# Mutating a nanobody against a virion structural protein

The target is a virion structural protein, or possibly one domain of it: MIHNPKVHGPLLRVKSHYNLSSNDFVVTGMAALAVSVRRQIDPQHISISIKKDVWDKLIAKYPNLKAETVKNSIRNQRYIRLLSDVYAECEDVPSKDINWYSGYQFLKANVLKKELIGLRAEATKKKNQEFYDKLLEQFK

The starting binder is a 116-residue nanobody: EVQLVESGGGLVQAGGSLGLSCSASGLTFSWRPRGWYRQAPGKQREFVARISGGGSTDYADTVKGRFTISRDNAKNTVYLQMNSLKPEDTAVYYCSSSSGFGVLYWGQGTLVTVSS

Predicted complex (target, then binder):
Amino acid sequence: MIHNPKVHGPLLRVKSHYNLSSNDFVVTGMAALAVSVRRQIDPQHISISIKKDVWDKLIAKYPNLKAETVKNSIRNQRYIRLLSDVYAECEDVPSKDINWYSGYQFLKANVLKKELIGLRAEATKKKNQEFYDKLLEQFK
Amino acid sequence: EVQLVESGGGLVQAGGSLGLSCSASGLTFSWRPRGWYRQAPGKQREFVARISGGGSTDYADTVKGRFTISRDNAKNTVYLQMNSLKPEDTAVYYCSSSSGFGVLYWGQGTLVTVSS
């Protein structure tokens, strides 16, 4: 069982609402980090990656889904909003980068860390540098 | 180190066409979404077009029907075909690559000038 209700609750709701199975998507981003480091981190939003074939069926079945920009202090990326707190992207995550935990697929911890290291190296603003350093500390 | 390099910018007459490309190196995953944003002088950077690793596309309303984004995953390259260009399309165009945290890597930009 996922012991972070701010991750588990939204995942249950999106599965129920859209009739998805756990193998239809991979949890990514802050939600995947929070679970991987076993901390009660509020990810604010759940990011999931859905492979193309499932994605196409989802979009066809729910034509009112639309892209919107998810903004915060460090990001400005477009996603499809599935629920108020669940966003999706059409990505075919390779199986080698996926870890199964409590019946869900998550992006592997080493992949998340590698991406954070790259983001830290590119960051020029002090607030972004501090944010990435704080996240990287979670992998200790 | 992630490096995104745009090319293909230049001066073009209104009603004309221009193709941009963006090559990438150092990406952890080539299947991440790629996109184009633009910034006109004195304005904030705005979304133009985006393509997922699986090929799903999304466009800003102001460019829909005129611009086409595509990608070649084997070459780690994303393209933006711009048709029916207007002076309002004048901007520095930046390509982007997504990460698992919704944070974008950016290129250096390529200037597109559309004259009337």

Residues are numbered sequentially along each chain, not by an antibody scheme. The target site combines a hydrophobic helical surface (M30, L33, L112, L116, L119), a loop running from I74 to Y79, and the acidic residues E89, E91, E115 and E122.

Every structure and binding outcome here is computed rather than measured. Each mutant is compared with its parent, the best design so far.

## S56->G and F101->L

Relative to the parent, this pair seems to disfavor binding in the prediction. In CDR2, S56 hydrogen-bonds to target W55, while CDR3's F101 nestles against the target's G29, M30, L33, L112, L116 and L119. Leucine may fill that space less well, but the mutant has no reliable modelled placement, and either mutation could be responsible. The parent stays.

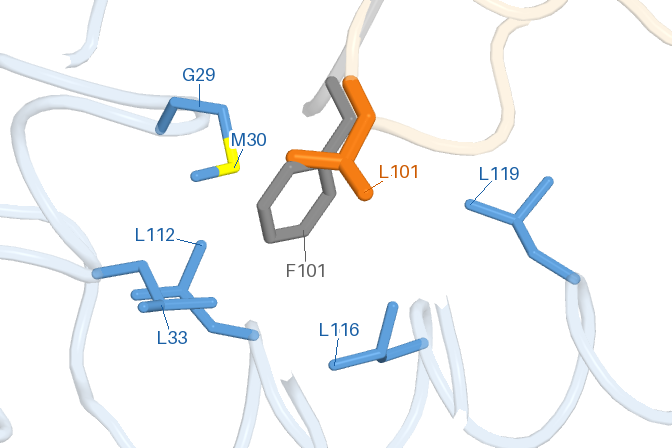
F101->L, with the old side chain gray, the new one orange, and target G29, M30, L33, L112, L116 and L119 blue. Here and below, any dashes link polar atoms that lie close in one sampled model; the text counts only contacts that most of the models share.

## R32->D

According to the prediction, R32->D makes the binder far worse at holding the target. This CDR1 arginine forms salt bridges with target E91 and E115. Aspartate probably replaces attraction with repulsion, and the model no longer settles on a complex. R32 is kept.

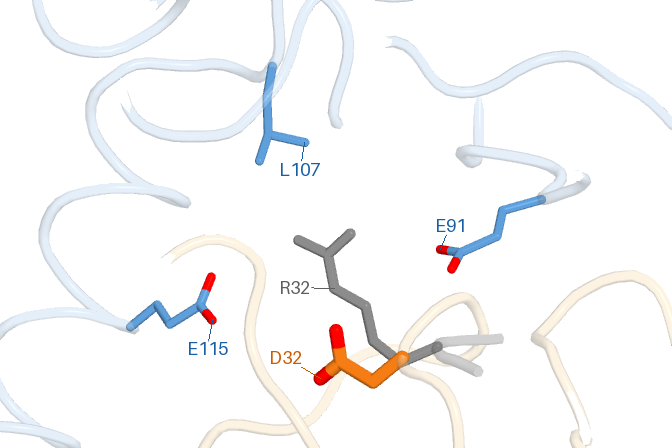
R32->D beside target E91, L107 and E115.

## P33->A and S56->N

With these mutations, predicted affinity increases. P33 in CDR1 rests against target E91, whereas alanine only grazes E89 and E91. N56 gives up serine's hydrogen bond and lightly brushes the target's K52, W55, D56 and C90. These sparser contacts don't explain the gain. Both mutations carry forward.

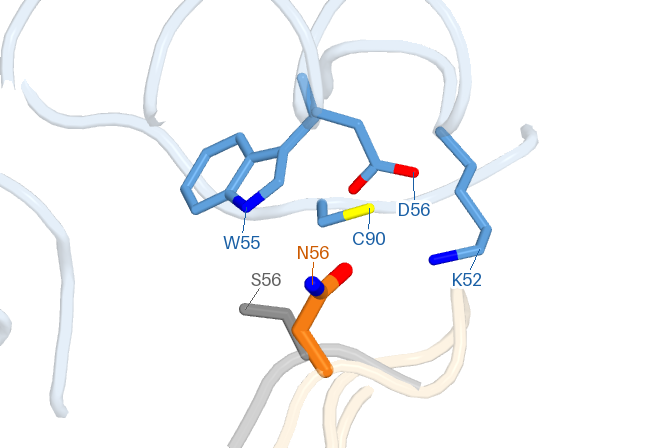
S56->N near target K52, W55, D56 and C90.

## D58->G

If the binder takes on D58->G, its predicted engagement is impaired. CDR2 loses its salt bridge to target R78, and glycine makes no lasting contact. Binder R50 also slips off R78, suggesting that the aspartate helps position that arginine. D58 stays.

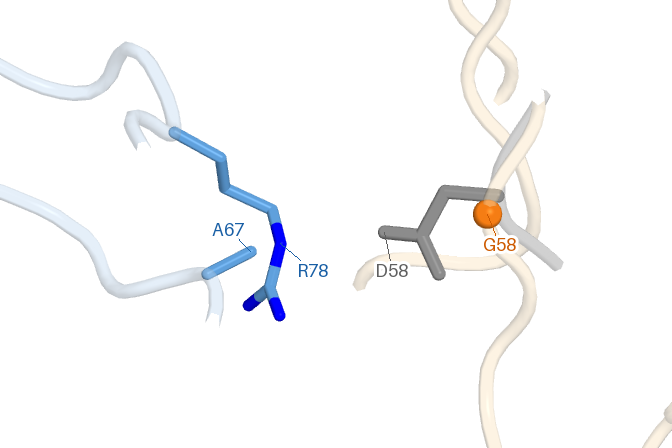
D58->G with target A67 and R78.

## F101->L and G102->S

For this CDR3 pair, the predicted outcome is a large loss of affinity. F101 gives up its ring in the hydrophobic pocket. G102, whose backbone hydrogen-bonds to that of target N76, gains a side chain that may hinder the close approach. Without a dependable modelled complex, both explanations are tentative. Neither mutation is kept.

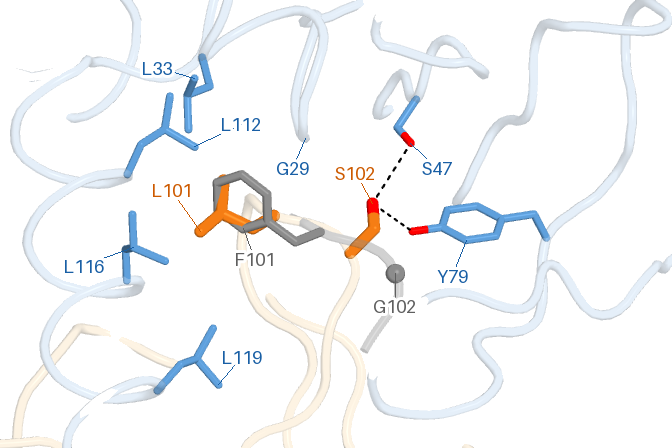
F101->L and G102->S among target G29, L33, S47, Y79, L112, L116 and L119.

## R50->K and G100->S

Here, predicted binding improves. In CDR2, lysine preserves arginine's salt bridge to target E89 and adds a hydrogen bond to the backbone of R78. In CDR3, G100 makes only glancing contact in the parent, whereas serine hydrogen-bonds to target G29 through its backbone and to E115 through both backbone and side chain. Either could help, and both join the parent.

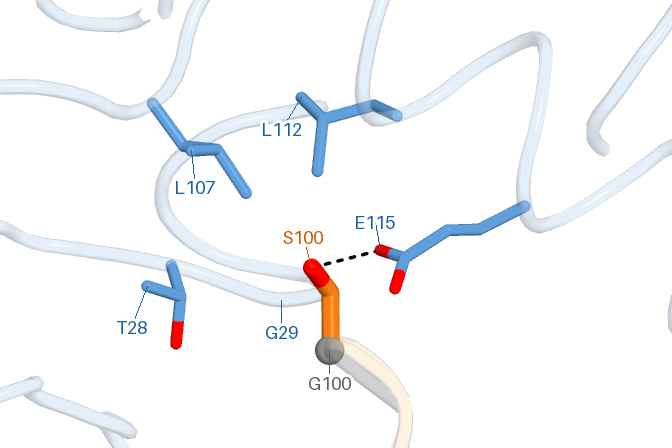
G100->S with target T28, G29, L107, L112 and E115.

## S99->T

Relative to the parent, S99->T is predicted to favor complex formation. This CDR3 position keeps its backbone hydrogen bond to target Q77 and now touches L119, plausibly through the added methyl group. Binder R32 and A33 also gain contacts with target E91. T99 carries forward.

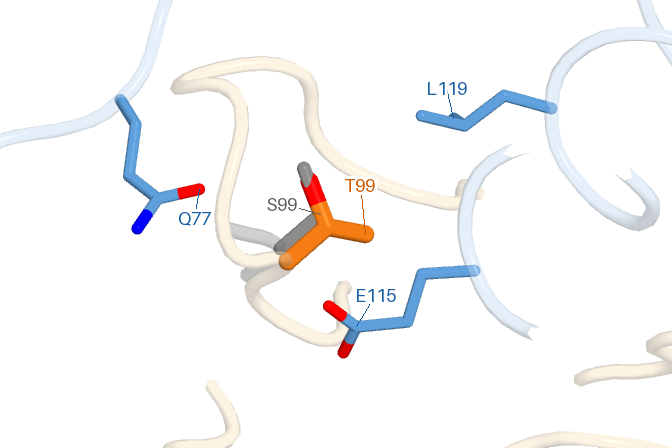
S99->T beside target Q77, E115 and L119.

## D58->A and V103->E

The prediction says this pair makes the binder worse at holding the target. In CDR3, E103 gains a salt bridge to target R75 but loses valine's hydrophobic contact with I74. A58 drops the salt bridge to target R78, as glycine did, which may account for some of the loss. The parent stands.

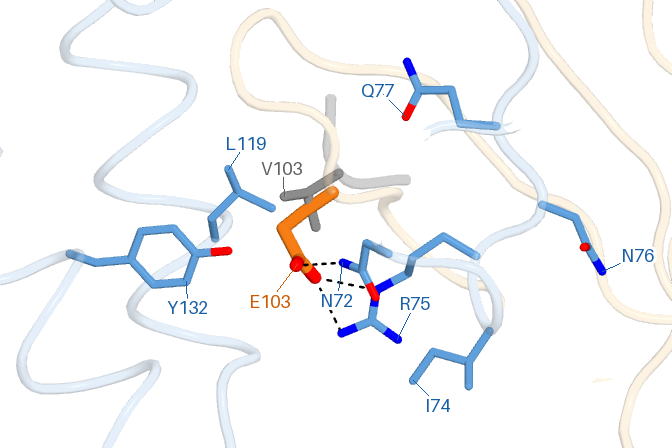
V103->E with target I74, R75, N76, Q77 and L119.

## S100->F

With S100->F, affinity is expected to increase. Serine's side-chain hydrogen bond to target E115 disappears, but the backbone bonds to G29 and E115 survive, and the ring lies against the target's T28, V93, L107 and E115. The added packing apparently outweighs the lost bond. Binder R32 also switches one salt bridge from E115 to E89. F100 is adopted.

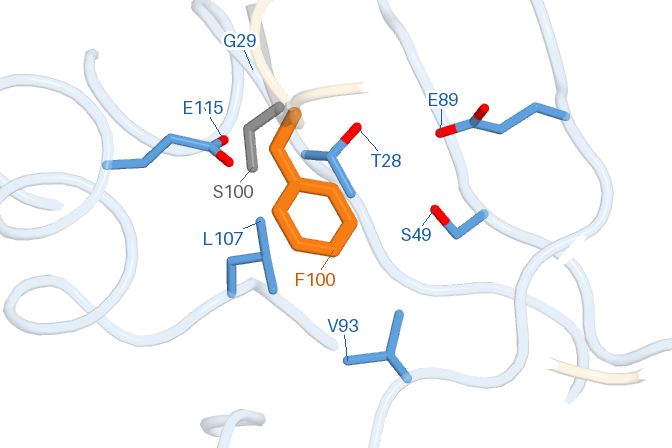
S100->F among target T28, G29, V93, L107 and E115.

## N56->F and L104->D

Should the binder take on both mutations, its modelled engagement is impaired. F56 adds target W55 to asparagine's contacts with K52 and C90. In CDR3, D104 hydrogen-bonds to target N76 and Q77, where leucine simply packs. However, binder G102 loses its backbone bond to N76, and F100 leaves target V93, so the new contacts may come at the expense of CDR3's fit. Both are dropped.

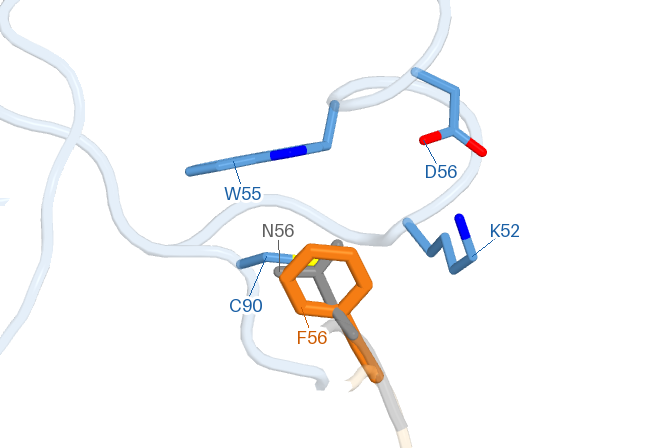
N56->F near target K52, W55, D56 and C90.

## Y105->N

The predicted outcome of Y105->N is a large loss of affinity. At the end of CDR3, tyrosine lies against target L119 and E122 and hydrogen-bonds to the L119 backbone. Asparagine, probably too short to do the same, only skims L119. Y105 stays.

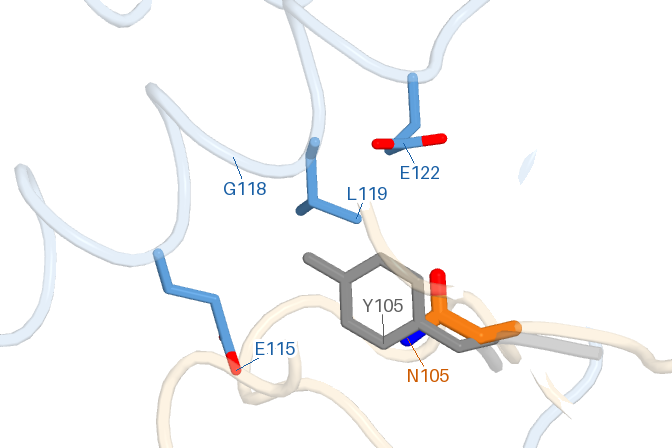
Y105->N beside target E115, G118, L119 and E122.

## A33->Y and F100->E

Predicted binding suffers badly with this pair. Y33 leans on target E89 and E91 but loses alanine's backbone bond to E91. E100 makes new hydrogen bonds, including one to target T28, yet abandons the ring's packing and brings a negative charge close to E115. Repulsion is a plausible cause, though tyrosine may contribute. Neither is kept.

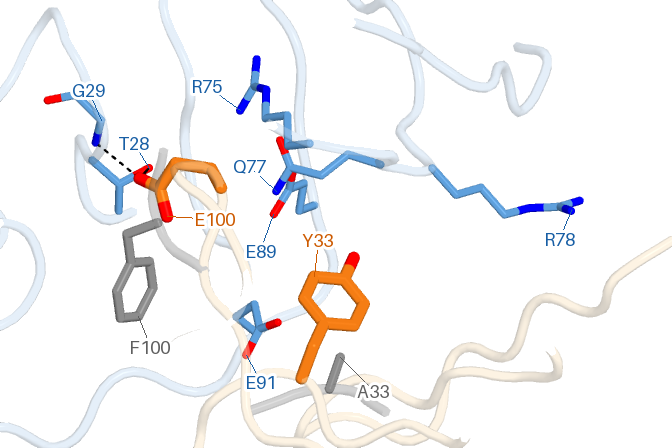
F100->E and A33->Y with target T28, G29, R75, E89 and E91.

## S98->N

Compared with the parent, S98->N is predicted to disfavor the complex. This CDR3 residue still touches target Q77 and adds a hydrogen bond to E89, while binder F100 loses contact with target V93. The larger side chain may nudge the loop out of place. S98 remains.

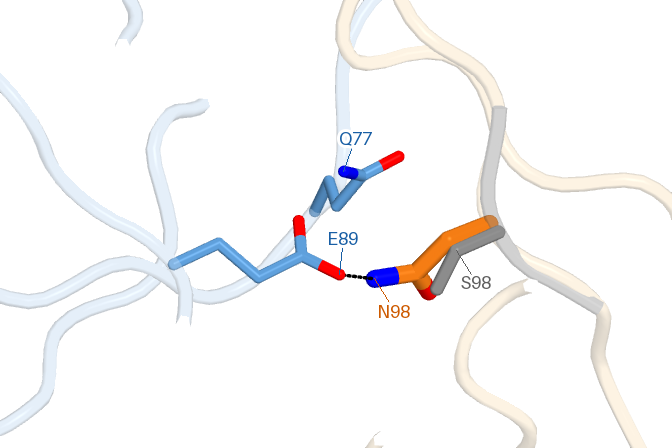
S98->N with target Q77 and E89.

## N56->D and T99->I

According to the model, these mutations make the binder much worse at holding the target. Position 56, which touches target K52 and C90, becomes acidic near the target's own D56. T99, which contacts target Q77 and E115, becomes bulkier and loses its hydroxyl. No trustworthy placement emerges, so the cause is unresolved. The parent is retained.

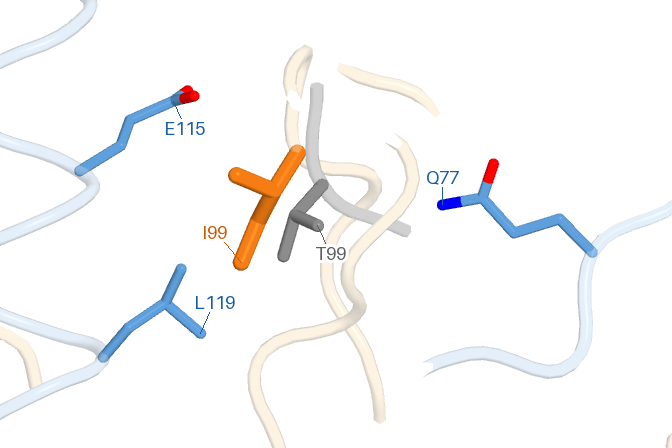
T99->I beside target Q77, E115 and L119.

## T99->K and F101->A

With this pair, predicted affinity falls sharply. Lysine puts a long, charged chain where threonine meets target Q77 and E115, and alanine strips away the ring that fills the hydrophobic pocket. An emptied pocket is a reasonable suspect, but the model cannot place this mutant with confidence. Both are discarded.

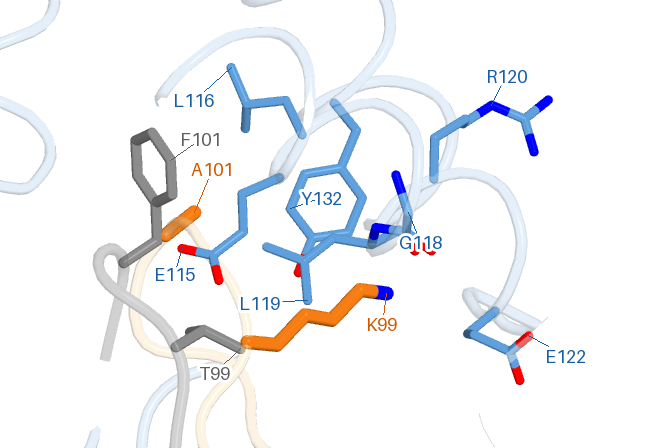
F101->A and T99->K laid onto the parent's pose, near target E115, L116, G118, L119 and E122.

## What this target wants from a binder

The best design overall is the S100->F mutant: EVQLVESGGGLVQAGGSLGLSCSASGLTFSWRARGWYRQAPGKQREFVAKISGGGNTDYADTVKGRFTISRDNAKNTVYLQMNSLKPEDTAVYYCSSSTFFGVLYWGQGTLVTVSS

It differs from the start by P33->A, R50->K, S56->N, S99->T and G100->F. Its predicted binding is far better, and its interface is modelled with confidence.

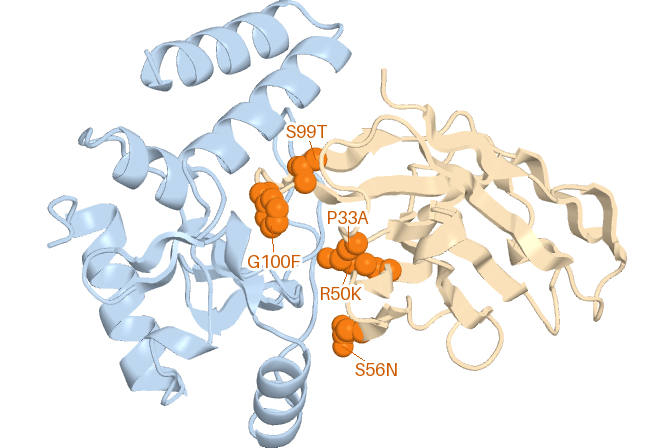
The final complex, with the target pale blue, the binder pale orange, and side chains that differ from the start as orange spheres.

The predictions favor an aromatic CDR3, with F100 against target V93 and L107, F101 in the hydrophobic pocket, and Y105 along L119 and E122. Every mutant lacking F101 fares worse, although each carries a second mutation. Compact neighbors, S98 and T99, suit the approach to target Q77, while G102 bonds to the backbone of that loop.

They also favor complementary charges: binder R32 and K50 facing target E89 and E91, and binder D58 facing target R78. A33, K50 and N56 belong to the best design, but each arrives in a pair, so their individual value is unknown.

The predictions argue against reversing the charge at binder position 32, removing D58, or shrinking Y105, and less certainly against an acid at position 100 beside target E115. Extra hydrogen bonds or salt bridges are no guarantee either, since several mutants gain them, lose existing contacts, and come out behind.